Q: The target is MOB-like protein phocein: MWRMDKTFHLCICIFRQFCLELNGLAVKLQSECHPDTCTQMTATEQWIFLCAAHKTPKECPAIDYTRHTLDGAACLLNSNKYFPSRVSIKESSVAKLGSVCRRIYRIFSHAYFHHRQIFDEYENETFLCHRFTKFVMKYNLMSKDNLIVPILEEEVQNSVSGESEA

The starting nanobody, numbered sequentially like the target, is: QLQLVETGGGLVKPGGSLRLSCVVSGFSVYDSWMAWVRQAPGKELEWVSSITEAGLAIYYEDSVKGRFTISTDNAKNTLYLQMSSLKPEDTAVYYCARINDKRGTPIYDHWGQGTQVTVSS

Predicted complex (target, then binder):
């Protein structure tokens, strides 16, 4: 049993805000990420991510995957069954949030590897991917091995120490 | 080294119930997109039910909806299919399979050996 009821409610509020900002990135992606040219949700390693919004696994175009995944996250977050507003939080609800975060992160991966200018422009303005990466690490929602988009994480730390990282 | 082992099949009368189990080693069932797929005698494979990571989404083929319940037990690394109100047309070999969420093809990348379910008077 997690004893982080207040912390988990804050985590959900923060996650809701990320979903809103991700809709902004999705709008920007529409200008380039077309169903006819981005026919699959992929990252650089030729990973093909299947959309879970359908009865059977489906290879949705990347922009459709993005919309389906964000819509699904919003529906899940509004569910009292899994995210009740006031009482103790079940371990299964934490795991469900982690699973949603893993699927949402693929949106960043796709944008970074296949729509780099759009990703960089939005990231330079909002730091959305950077903030999301720190968030999932802080709350142990994703393993570090799955965080494949580079971020400028410790520029100040490197500058102050004067040492290269090993 | 990955293994999926189905158990719980058998002979049952129409209207009866069975619970199928799929014990998994080599990967986490709870963190995986898993499915039950069946093959009736002389027929092609038919998807029955699926459950995504952490149980986020659960889907059923129309003819089993309301009668079958898919679930997982993380502590036992086991996938279940609770079947009730069984009909003769449910007679098949039932397979546990993992959906290939990261590579897409083949859609099911690991299979169990199957368990026979026979529904007969």
């Amino acid at each position: 049993m997690w004893r982080m009821d207040k912390t988990f409610h804050l985590c959900i509020c923060i996650f809701r805000q990320f979903c809103l900002e991700l809709n902004g990135l999705a709008v920007k992606l529409q200008s380039e990420c077309h169903p006819d040219t981005c026919t699959q949700m992929t990252a650089t390693e030729q990973w093909i991510f299947l959309c879970a919004a359908h009865k059977t696994p489906k290879e949705c175009p990347a922009i459709d995957y993005t919309r389906h995944t964000l819509d699904g996250a919003a529906c899940l977050l509004n569910s009292n069954k899994y995210f009740p507003s006031r009482v103790s939080i079940k371990e299964s609800s934490v795991a469900k949030l982690g699973s949603v975060c893993r699927r949402i992160y693929r949106i960043f991966s796709h944008a970074y590897f296949h729509h780099r200018q759009i990703f960089d422009e939005y990231e330079n303005e909002t730091f959305l991917c950077h903030r999301f990466t720190k968030f999932v690490m802080k709350y142990n929602l994703m393993s570090k091995d799955n965080l494949i988009v580079p971020i400028l994480e410790e520029e100040v730390q490197n500058s102050v120490s004067g040492e290269s990282e090993a | 080294q990955l293994q999926l082992v189905e158990t719980g099949g058998g002979l049952v009368k129409p209207g009866g119930s069975l619970r199928l189990s799929c014990v998994v080693s080599g990967f986490s069932v709870y963190d995986s997109w898993m499915a039950w797929v069946r093959q009736a005698p002389g027929k092609e494979l038919e998807w029955v039910s699926s459950i995504t990571e952490a149980g986020l989404a659960i889907y059923y083929e129309d003819s089993v909806k309301g009668r079958f319940t898919i679930s997982t037990d993380n502590a036992k690394n086991t996938l279940y299919l609770q079947m009730s109100s069984l009909k003769p047309e449910d007679t098949a070999v039932y397979y546990c399979a993992r959906i290939n969420d990261k590579r897409g093809t083949p859609i099911y990348d690991h299979w169990g050996q199957g368990t026979q379910v026979t529904v007969s008077s």

A: All structures and binding outcomes here are computed predictions rather than measurements.

Q: What does W33V do in the binder's CDR1?

A: Trp33 rests against target Leu50, Cys51, Ala52 and Pro57. With valine, predicted binding is greatly reduced, and the starting design stays. The mutant has no reliable pose, probably because valine cannot cover the surface that the broad indole ring does.

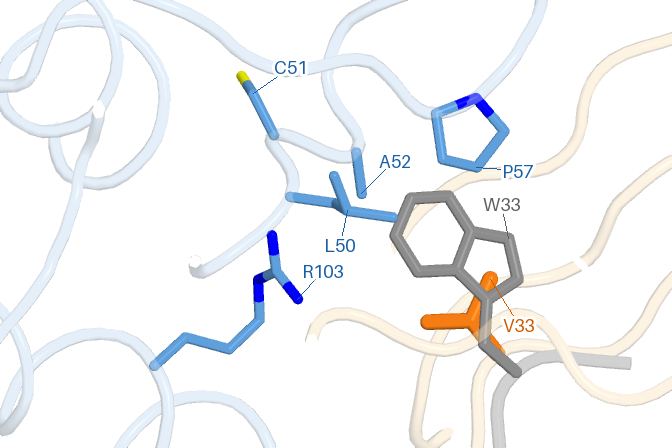
W33V is shown near target Leu50, Cys51, Ala52 and Pro57, with the old side chain gray, the new one orange and target residues blue. Each close-up shows one of several predicted models, with close polar atoms joined by dashes; the text follows the consensus of the predictions, so the two can differ.

Q: And I99V in CDR3?

A: Ile99 touches target Pro57. Predicted binding is improved, making this mutant the running best. Val99 still meets Pro57, so the contacts do not explain the gain.

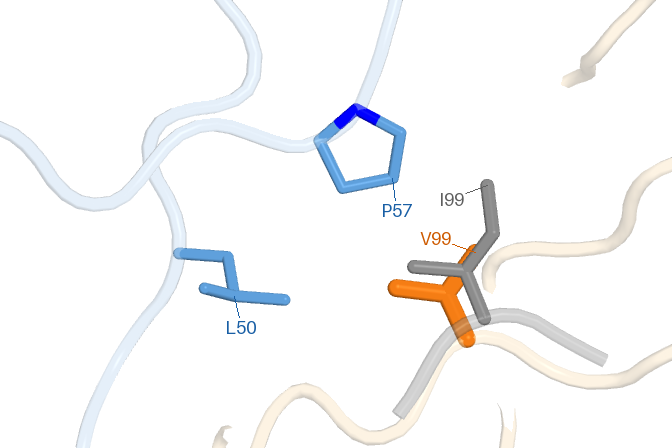
I99V is shown with target Leu50 and Pro57.

Q: What about Y108D, also in CDR3?

A: Tyr108 only grazes target Pro57. The predicted effect is strongly negative, and the edit is dropped. The binder can no longer be placed with confidence. Perhaps the ring supports CDR3, or a charge is poorly tolerated here.

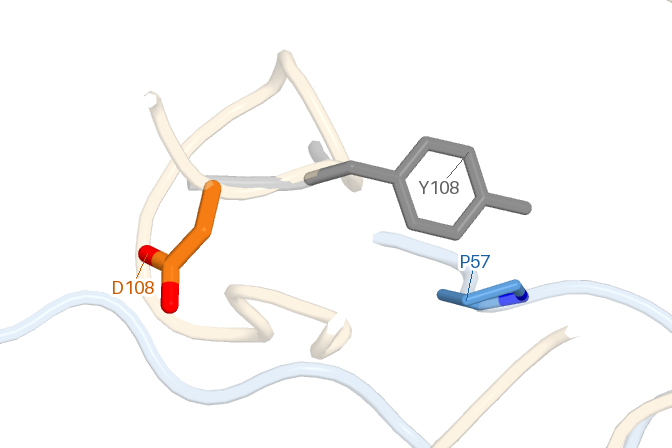
Y108D is overlaid on the earlier design's pose beside target Pro57.

Q: How does L56D fare in CDR2?

A: Leu56 lies against target Leu76, Lys96 and Val100. The mutant is a poorer predicted binder, so leucine stays. Asp56 forms salt bridges with target Lys96 and Arg103 and a hydrogen bond to Ser99, but loses Leu76 and Val100. Those polar bonds probably fail to repay the lost hydrophobic contact and the cost of stripping water from a carboxylate.

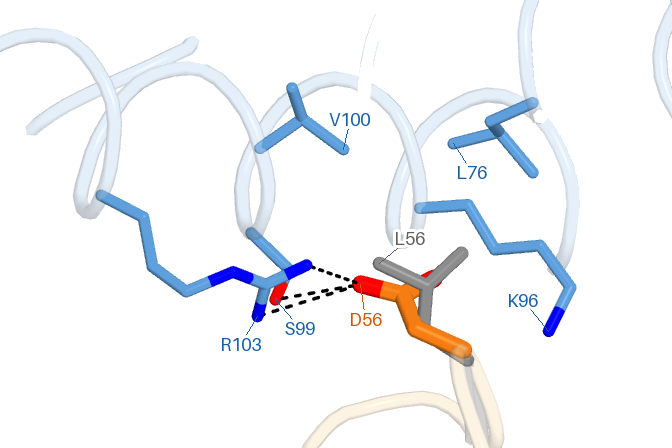
L56D is shown among target Leu76, Lys96, Ser99, Val100 and Arg103.

Q: And G55E next door?

A: Gly55 has only marginal contact with target Lys96. Predicted binding is essentially unchanged, and glycine is retained. Glu55 engages the lysine no further, despite their opposite charges.

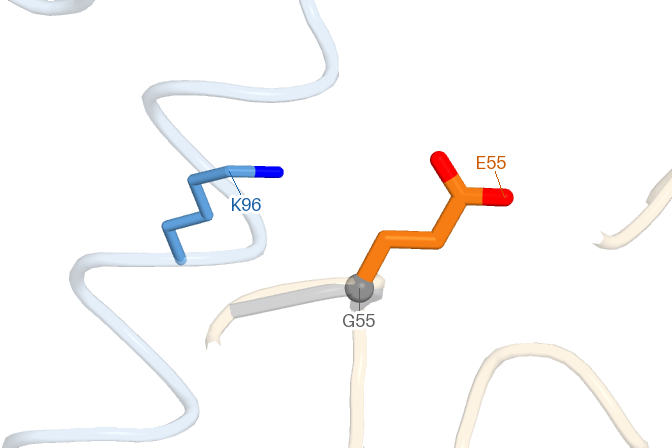
G55E is shown beside target Lys96.

Q: What happens with E53D in the same loop?

A: Glu53 makes a salt bridge with target Arg103. The predicted effect is neutral, and the running best stands. Asp53 keeps that bridge, adds another to target Arg102 and hydrogen-bonds to target Ser99. Binder Arg103 and Gly104 also gain backbone hydrogen bonds with target Ile48. Either acid seems to suit this basic patch, though the added contacts bring no clear advantage.

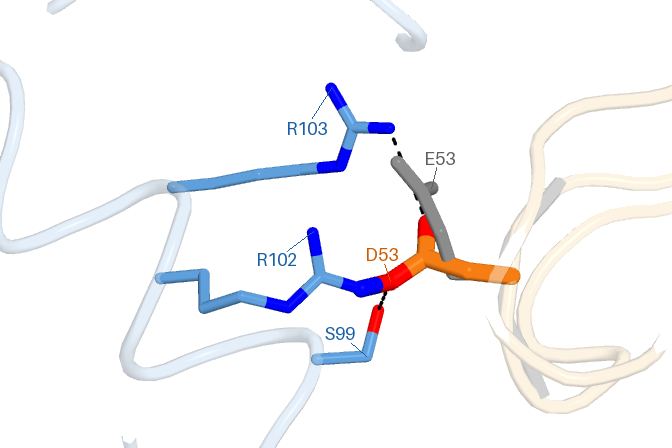
E53D is shown with target Ser99, Arg102 and Arg103.

Q: What does Y30S do in CDR1?

A: Tyr30 leans on target Ala95. Predicted binding stays about the same, and the edit is not kept. Ser30 has no consistent target contact, while binder Arg103 now touches target Gln46 and hydrogen-bonds to its backbone. The ring may contribute little, or the new contacts may offset its loss.

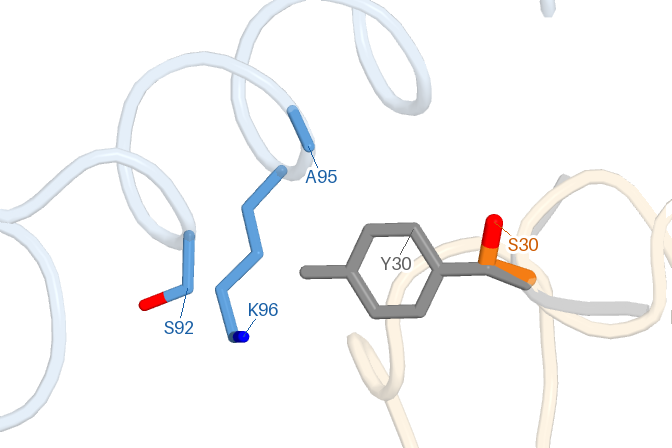
Y30S is shown near target Ser92, Ala95 and Lys96.

Q: And K102L in CDR3?

A: Lys102 shares a backbone hydrogen bond with target Ile48. Predicted binding is reduced, so lysine remains. Leu102 preserves that bond and lies against target Trp47, leaving the decline unexplained by its contacts. This position may prefer a flexible, polar side chain.

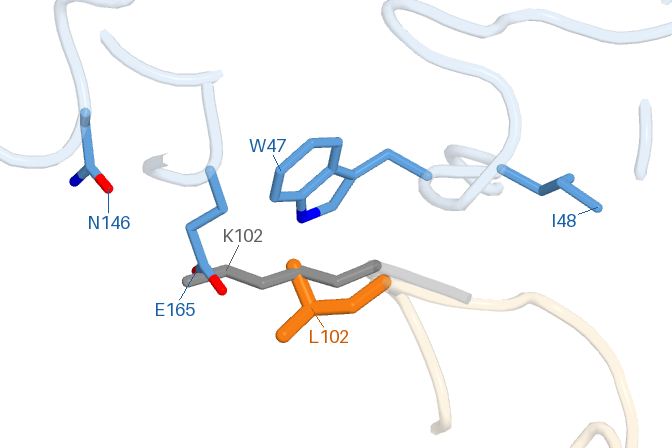
K102L is shown with target Trp47, Ile48, Asn146 and Glu165.

Q: What comes of L56V in CDR2?

A: Leu56 contacts target Leu76, Lys96 and Val100. This mutant is a better predicted binder and becomes the running best. Val56 gives up Leu76 but keeps the other two, and binder Glu53 gains a backbone hydrogen bond to target Ser99. Taken with the aspartate result, this suggests a preference for a compact hydrophobic residue against the target helix.

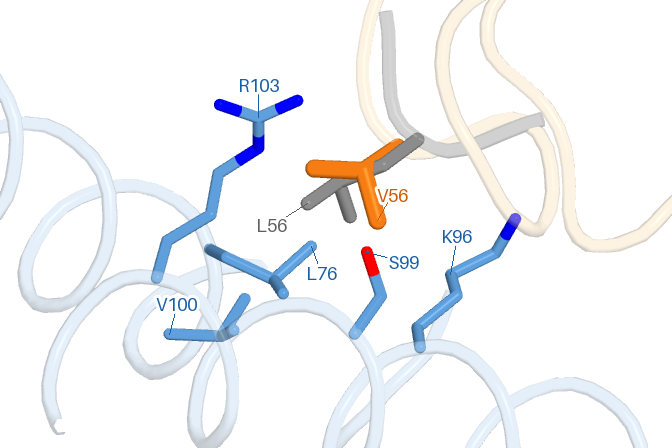
L56V is shown among target Leu76, Lys96, Ser99, Val100 and Arg103.

Q: How about Y30F?

A: Binder Tyr30 sits against target Ala95. Predicted binding is effectively unchanged, so tyrosine stays. Phe30 makes the same contact without the hydroxyl. Since serine is also tolerated, the position appears permissive.

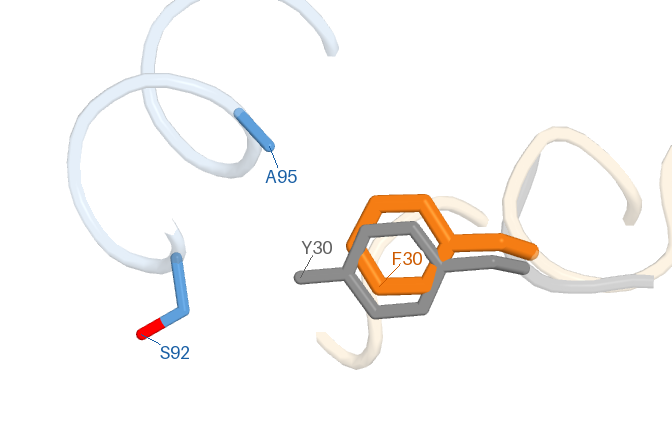
Y30F is shown beside target Ser92 and Ala95.

Q: What do G55D, Y59M and Y108F do together?

A: Gly55 and Tyr108 just brush target Lys96 and Pro57, respectively. Tyr59, in CDR2, lies along target His54 and Lys55 and hydrogen-bonds to the backbone of Ala52. The predicted effect is negative, and none of these edits is carried forward.

Asp55 gains a backbone hydrogen bond to Lys96, and Phe108 has no steady target partner. Met59 keeps His54 and Lys55 but loses the Ala52 bond. Binder Ser50 also loses its hydrogen bond to the target Lys55 backbone, and binder Lys102 its contact with target Trp47. Removing the Tyr59 hydroxyl is a plausible cause, but no mutant isolates it.

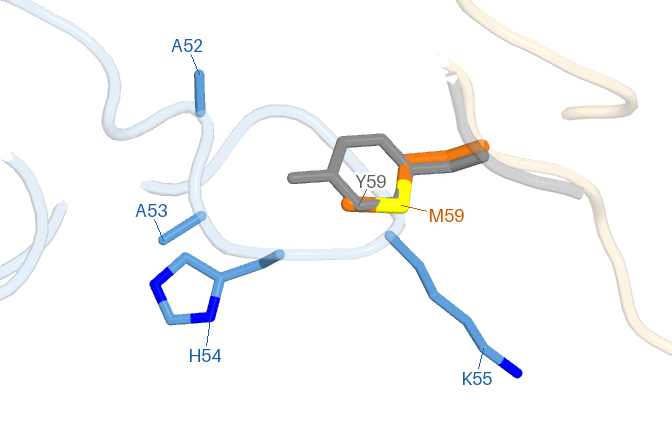
Y59M is shown with target Ala52, Ala53, His54 and Lys55.

Q: And R103T in the binder's CDR3?

A: Binder Arg103 skims target Gln46 and Ile48. The mutant is a comparable predicted binder, and arginine is kept. Thr103 touches the same pair just as lightly, suggesting that this side chain matters little.

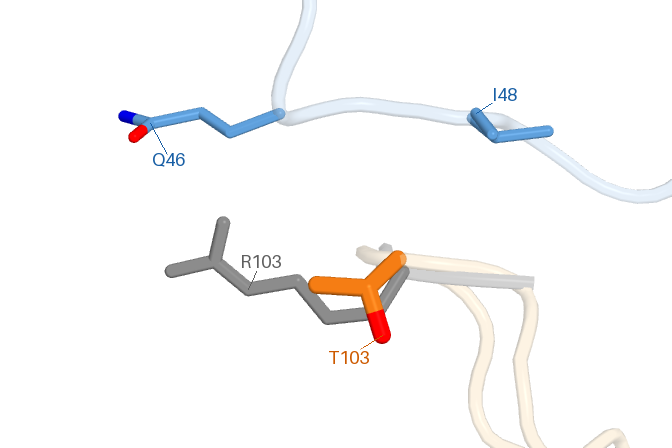
R103T is shown near target Gln46 and Ile48.

Q: What happens with W33L?

A: In the running best, Trp33 spans target Leu50, Cys51, Ala52, Pro57 and Arg103. The mutant is a far poorer predicted binder, so tryptophan stays. As with valine, no dependable pose emerges. Hydrophobicity alone seems insufficient, and the ring's size and flatness probably matter.

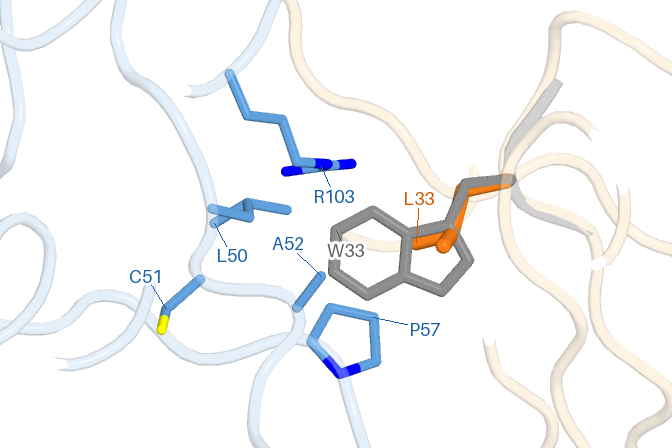
W33L is overlaid on the earlier design's pose with target Leu50, Cys51, Ala52, Pro57 and Arg103.

Q: What about V99I, restoring the original residue?

A: Val99 touches target Pro57. Predicted binding is reduced, and the running best keeps valine. Ile99 still reaches Pro57, but binder Asp101 loses its hydrogen bond to the target Leu50 backbone. The extra bulk may nudge CDR3 in this sequence context.

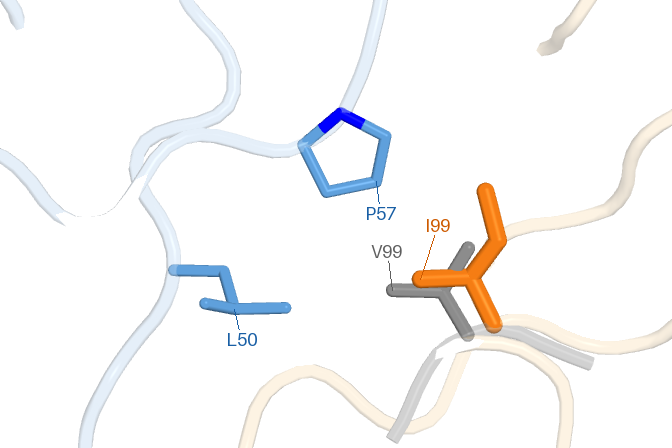
V99I is shown with target Leu50 and Pro57.

Q: And D31E, V99I and I107P together?

A: Asp31, in CDR1, has no stable target contact, while Val99 and Ile107, in CDR3, both touch target Pro57. Predicted binding is improved, and all three edits enter the running best.

Glu31 also lacks a steady partner, and Ile99 and Pro107 both meet Pro57. Binder Asp101 exchanges its earlier hydrogen bond to target Leu50 for one between their backbones, while binder Trp33 loses contact with Leu50. Binder Lys102 gains contact with target Phe49 but approaches the similarly charged target Arg106. Proline may stiffen CDR3 in a shape that accommodates isoleucine, which is unfavorable alone, but no single edit can be credited.

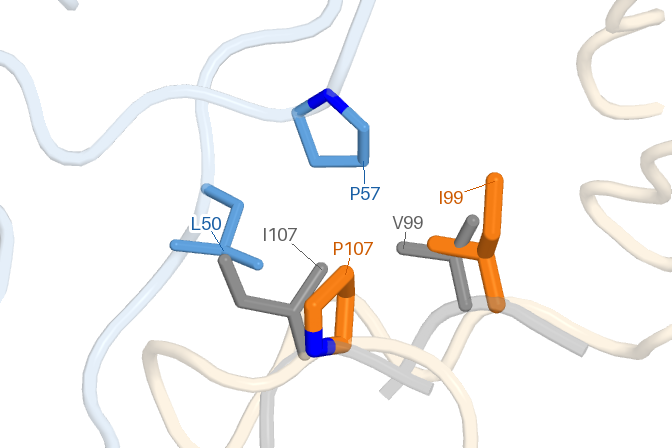
I107P and V99I are shown with target Leu50 and Pro57.

Q: Which design is best overall?

A: That mutant, a far better predicted binder than the start. It carries D31E, L56V and I107P, with position 99 back to isoleucine: QLQLVETGGGLVKPGGSLRLSCVVSGFSVYESWMAWVRQAPGKELEWVSSITEAGVAIYYEDSVKGRFTISTDNAKNTLYLQMSSLKPEDTAVYYCARINDKRGTPPYDHWGQGTQVTVSS

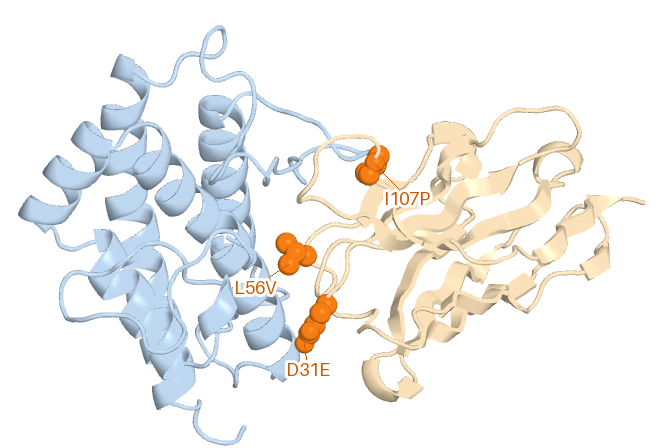
The final complex is shown with the target pale blue, the binder pale orange and side chains that differ from the start as orange spheres.

Q: What does this target want from a binder?

A: Along the target loop from Trp47 to Glu59, the predictions favor the broad ring of binder Trp33, with nonpolar residues at binder positions 99 and 107 against target Pro57. Valine is preferred at 99 alongside Ile107, while isoleucine works in combination with Glu31 and Pro107. Binder Tyr59 appears useful for both packing and hydrogen bonding, and the CDR3 backbone bonds to target Ile48 and Leu50. Binder framework residues Trp47 and Asp62 meet target Lys55, though neither is tested.

On the target's helical face, the predictions favor compact, hydrophobic valine at binder position 56 and accept either acid at 53. Binder Asp101, also untested, pairs with target Arg103 and Arg106. Binder positions 30, 55 and 103 tolerate the single edits tried.

The predictions argue against smaller aliphatic residues at binder position 33, aspartate at 56 or 108, and leucine at 102. Extra salt bridges alone do not ensure better predicted binding.